Designing a minibinder against a bacterial thermonuclease family protein

A tyrosine on one of the target's helices marked the middle of the site, with a glutamine and a valine beside it and charged residues around them. The target was a bacterial thermonuclease family protein, and the binder a helical miniprotein of 72 residues. All structures and effects on binding were predicted by computer, and none was measured in the laboratory.

Target sequence: MNVPVLSYLLVLGLLGACSSGASQSGEGSVIEGTAVVVDGDGVEIDGRKIRLFGIDAPETGQYCERDDGVRWRCGQYSTVELDRLAGGRRLSCEVKDVDPYDRPVAVCRAGDRDIAAEQVRGGWAVAYRRYSERYIELEDEARRARRGVWQGSFEKPWDWRRRMREN

Starting binder: MTAEEILERVREDGEPPSPLELILMLLALMKKDEEAAAKGGSESEKRAREKRRKKSMKLIRENVREIREELQ

Predicted structure:
């Protein structure tokens, strides 16, 4: 055991209240700051990548297909729409989970507006039903109105990612 | 056609934006960021705006490439 470990124990004994200041960005914590949009369901605050809770957006390289067979860059547009909603804005992100890549999974708000809800309402992300029912009603609304990706056919983002991994 | 007109059309009729329309929307977002930067801001805000600018430029280049490929 190193001498620094013994020094830590002595310091902690004298500063007992400081341990609470080292809280992790885990479930129940809030991350606040100016957002940089990463893709259609991800933002970055102070260099930390955050996944939006309960939704899955087309990947940046993903195309959708109109009913007439014409392909279009729905993943890029989903990214542009999230940037319109959140880019350069101060967000308040309540962490709900942490994914396997140690990325916080959070409900993020710009003021009172839940930005994941707006992505789903517009048809620029799907509700990730396996993890949450939070956005299912908004997805149903978008699908019935044929908004965004619902105006034609598209591969669900999780299926698209699986296909890309399988070569 | 302005970025606002493109956004309103897409909301109203659901017709996906073309590569050119995406370029116009990205340029409009960059212009708004430049106008905000002219009013000043924190170091964190300046870094966030620069990251957004780089991302927008990358997406613009991707759409330019697609237009070029369609012309060939």

The binder's second helix lay against target Y77 and V80, its first helix and the following loop reached target R84, R66 and Q151, and its third helix met target Q76 and R73. Each mutant was compared with the template, meaning the best design up to that point.

L29K was predicted to weaken binding. Binder L29 had rested against target V80 and D83, and with lysine there the complex could not be modelled reliably. Although lysine can pair with aspartate, a charge may have been costly beside the nonpolar valine.

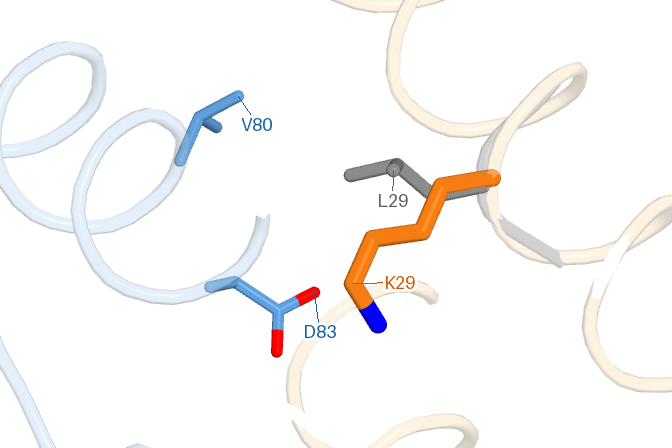
L29K laid onto the template's pose near target V80 and D83, with the old side chain gray, the new one orange and target residues blue. The close-ups each come from a single predicted structure, whose polar contacts are dashed; the text follows the consensus of the predictions, so the two can differ.

L29R was also disfavored by the calculation and gave no dependable pose. The shared result suggested that this spot tolerated positive charge poorly, perhaps because target R84 lay nearby.

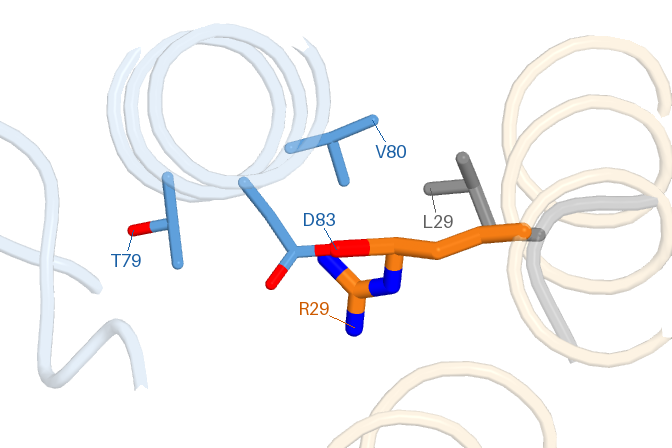
L29R with target T79, V80 and D83.

E62D was predicted to destabilize the complex. Binder E62, on the third helix, had hydrogen-bonded to target Q76, whereas the mutant's placement was uncertain. Aspartate keeps the charge but is one carbon shorter, so reach probably mattered.

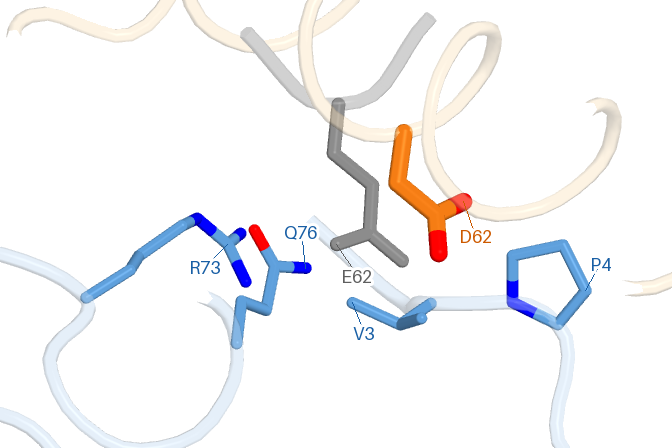
E62D with target V3, P4, R73 and Q76.

L29Y was predicted to be neutral. The ring leaned on target R84 instead of V80 and D83, apparently exchanging one useful surface for another.

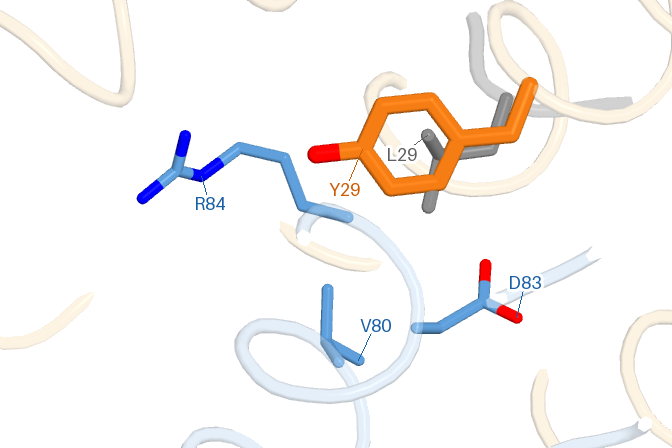
L29Y with target V80, D83 and R84.

L29F likewise left predicted binding about the same, and its ring also met target R84, so the tyrosine hydroxyl seemed to add little. Position 29 had accepted bulky uncharged residues but neither basic one, and leucine stayed.

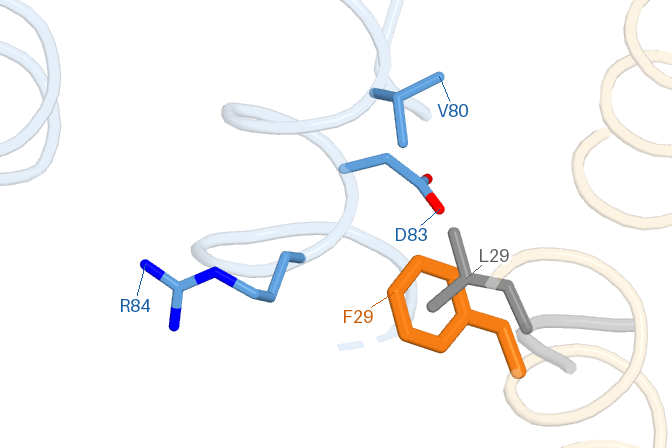
L29F with target V80, D83 and R84.

E62H+E66W was predicted to impair binding. These binder glutamates had supplied the hydrogen bond to target Q76 and a salt bridge to target R73, and no trustworthy pose emerged without them. Rings may have suited this polar edge poorly, though the two effects could not be separated.

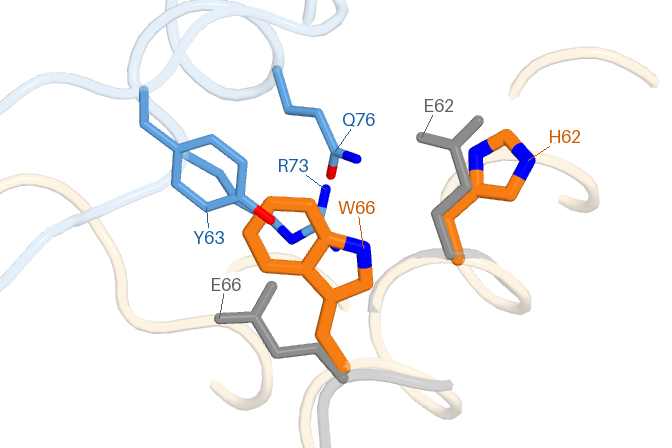
E62H+E66W laid onto the template's pose near target Y63, R73 and Q76.

G14E was predicted to strengthen binding greatly and became the template. The backbone of binder G14, in the loop, had hydrogen-bonded to target Q151, yet the glutamate made no lasting contact. Instead, binder V10 took over bonding to Q151 and binder R11 settled against target G122 and W124, while binder E15 and P16 let go of target R66. Replacing a flexible glycine may have reshaped the loop and reseated the first helix.

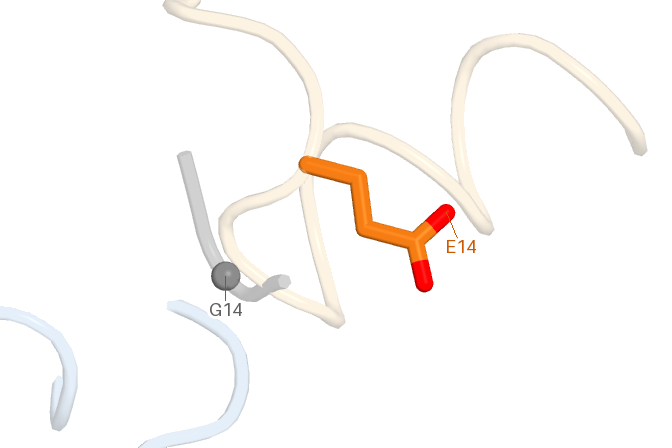
G14E, with the old binder laid onto the new pose and no target residue close enough to draw.

R11Y was strongly disfavored, and the model could no longer place the binder with confidence. Binder R11 had lain against target G122, W124 and R147, with a backbone-to-backbone hydrogen bond to G148. Removing a positive charge near R147 might seem helpful, but a long, flexible side chain presumably fitted this niche better than a rigid ring.

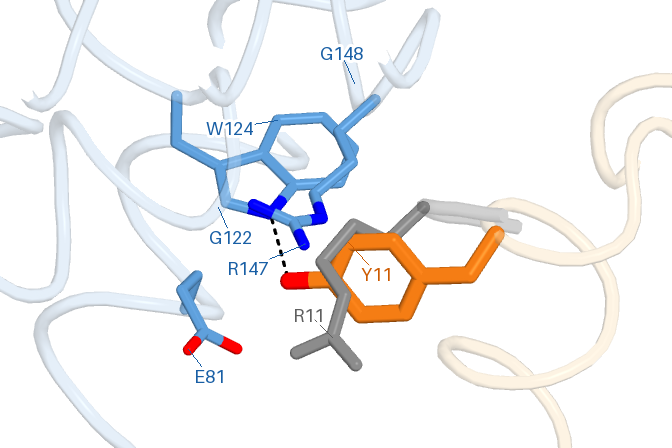
R11Y with target E81, G122, W124, R147 and G148.

S18F+L59S was predicted to be highly deleterious. Binder S18 had made a backbone hydrogen bond to target Y77, and binder L59 had covered target Q76. The mutant's pose was unreliable, which could have reflected crowding in the loop, lost packing on the third helix, or both.

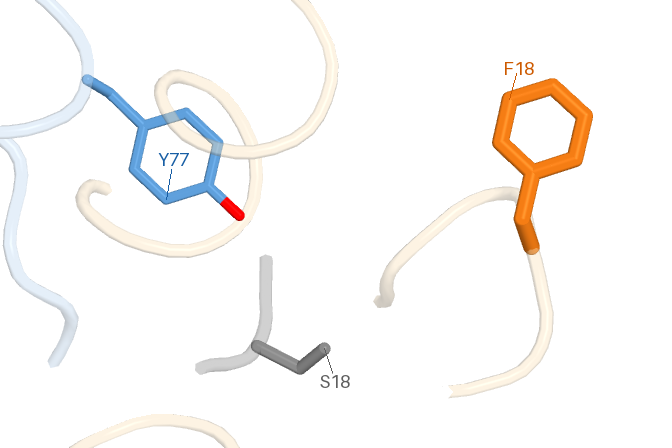
S18F laid onto the template's pose beside target Y77.

D13S had no clear effect on predicted binding and was not kept. Binder D13, in the loop, had formed a salt bridge with target R66 and touched Q151, and serine maintained neither contact. The bridge seemed dispensable, perhaps because binder P16 returned to R66.

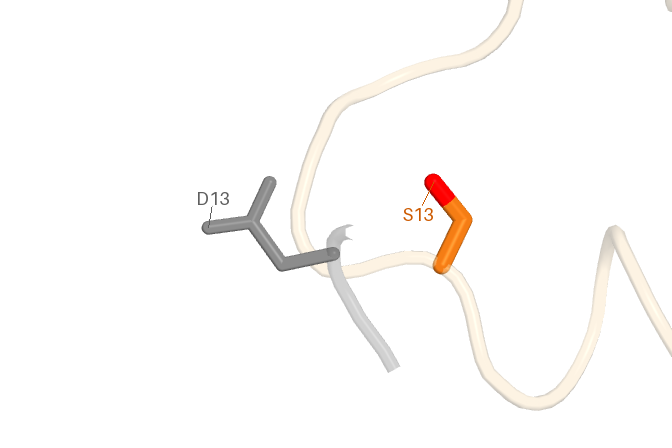
D13S, with the old binder laid onto the new pose and no target residue near enough to show.

L26I was predicted to improve binding and was carried forward. Both isomers touched target V80 from the second helix, while binder R11 lost target W124 and binder D13 lost its salt bridge. These contacts did not explain the gain.

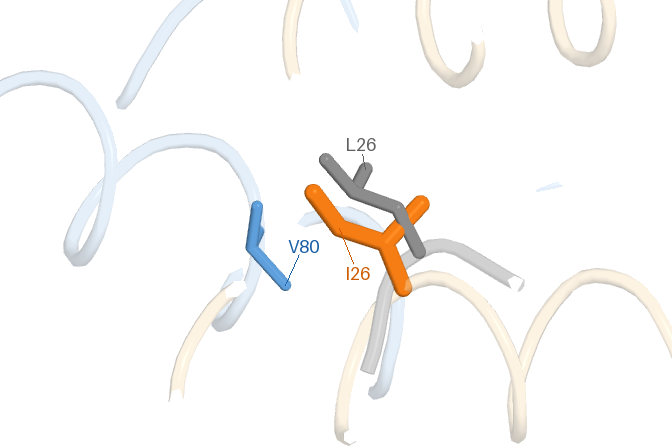
L26I with target V80.

L22R+E66A was predicted to destabilize the complex severely, and no credible pose remained. Binder L22 had nestled among target Q76, Y77 and V80, so arginine put a charge in the middle of the interface, while alanine removed the salt bridge to target R73. Either could have been responsible.

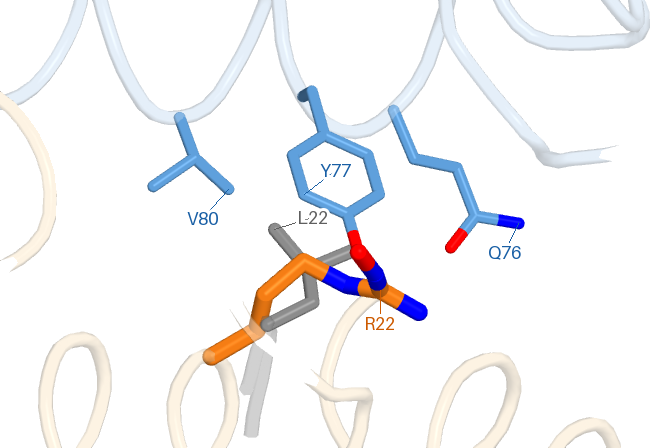
L22R with target Q76, Y77 and V80.

D13N+M25Q+I26L was favored by the calculation and became the template, restoring leucine at position 26. Binder N13 touched target Q151, where the aspartate by then had no steady partner. Binder Q25 kept methionine's contact with target V80 but not with Y77, and L26 only grazed target Q76 and V80. Meanwhile binder L7 gained target Y77 and V80, and R11 regained target W124. A better-seated first helix may have helped, but no single change could be credited.

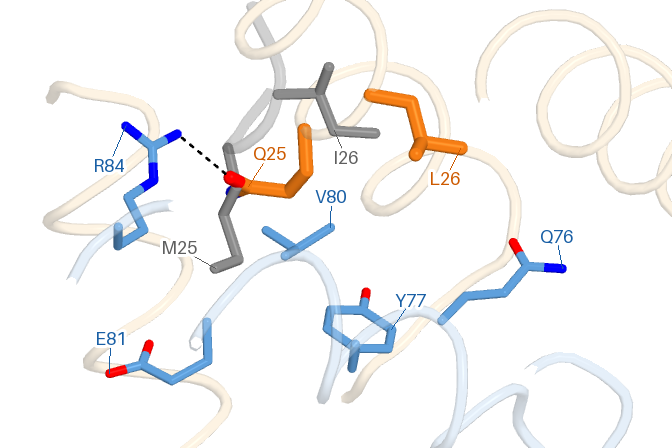
M25Q and I26L with target Q76, Y77, V80, E81 and R84.

E21I+S56R was predicted to be beneficial, and both changes were kept. On the second helix, I21 gave up glutamate's hydrogen bond to target Y77 but still lay against it, as suits a nonpolar side chain beside a ring. On the third, R56 formed a salt bridge with target D83, which serine had not reached. The pose shifted, bringing binder L22 and L26 against target V80. Either change, or both, might have produced the gain.

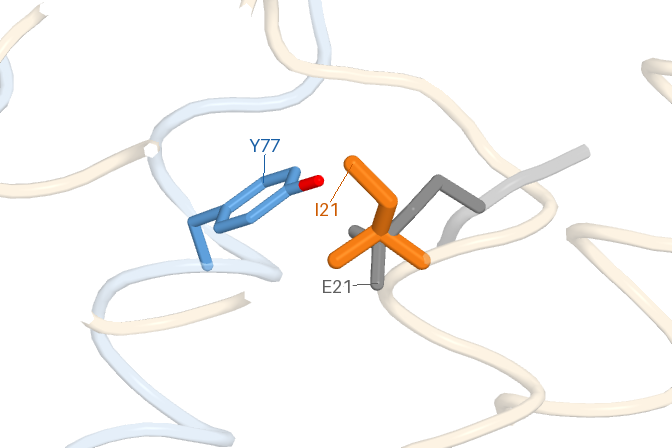
E21I with target Y77.

L7N+P17I was predicted to weaken binding sharply. Binder L7 had touched target Y77 and E81, whereas asparagine met R84. In the loop, I17 kept proline's contacts with target W72 and Y77 but exchanged R66 for W124. Binder V10 also lost target Y77, and binder E4 its salt bridge to target R84. Less nonpolar cover on the tyrosine, or a looser loop, may have unsettled the first helix.

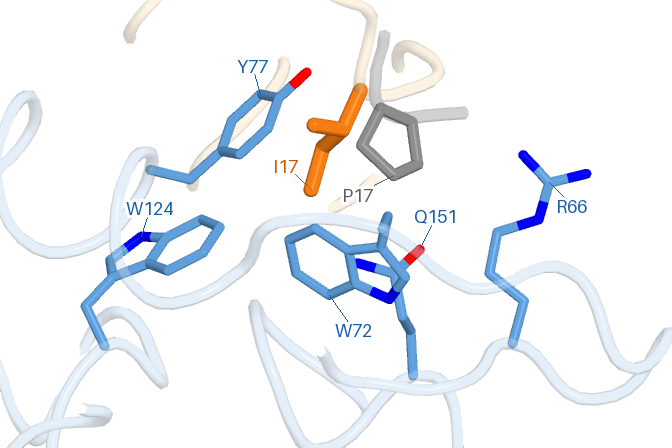
P17I with target R66, W72, Y77, W124 and Q151.

V10I+R52K, though conservative, was heavily disfavored by the calculation. Binder V10 had touched target Y77 and made a backbone hydrogen bond to Q151, and isoleucine held neither. On the third helix, K52 stayed against target G87 and G88 but lost arginine's contact with V36 and its hydrogen bond to the A35 backbone. Binder L7 and E4 again lost target Y77 and R84, respectively. Exact shape appeared to matter at one or both positions.

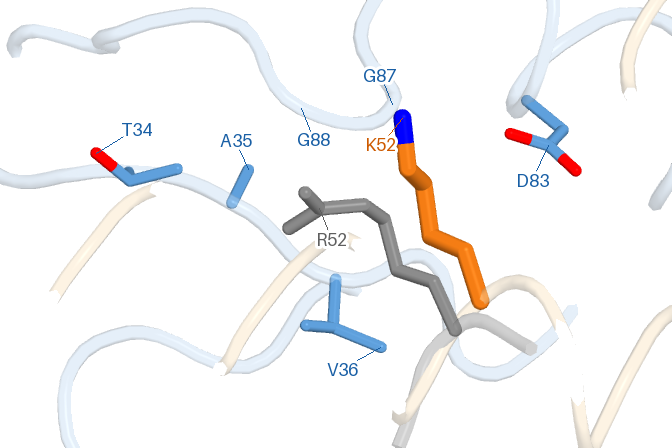
R52K with target T34, A35, V36, D83, G87 and G88.

The best design was therefore the template reached with E21I+S56R, carrying D13N+G14E+E21I+M25Q+S56R relative to the start. It was predicted to bind far more strongly, with a confidently modelled interface.

Final binder: MTAEEILERVRENEEPPSPLILILQLLALMKKDEEAAAKGGSESEKRAREKRRKKRMKLIRENVREIREELQ

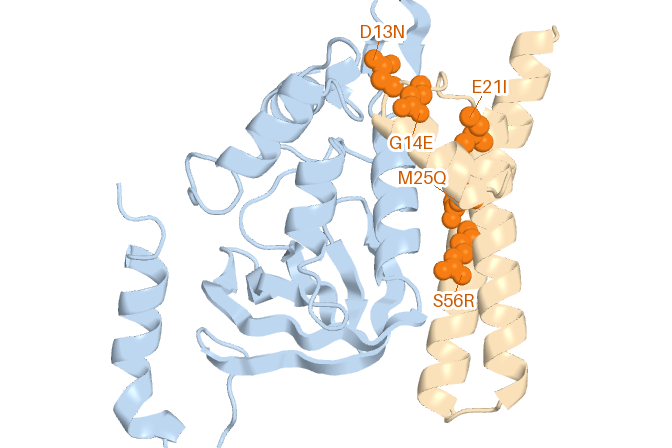
The whole final complex, with the target pale blue, the binder pale orange and the side chains that differ from the start as orange spheres.

Overall, the predictions favored nonpolar cover for target Y77 and V80, supplied by binder L7, V10, P17, I21, L22 and L26, with an uncharged, bulky residue at 29. They favored arginine at binder 11 beside target W124, and glutamate over glycine at 14, probably for its effect on the loop. Around that core, the preferred design used long polar side chains: binder E62 for target Q76, E66 for target R73, R52 for the target A35 backbone and R56 for target D83. Of these, only E62 was changed alone. The calculations argued against positive charge at binder 29, a shorter acid at 62 and tyrosine at 11. Less certainly, since the evidence came from paired changes, they also argued against polar replacements for L7, L22 or L59, a bulky residue at 18, and even close substitutes for V10 or R52.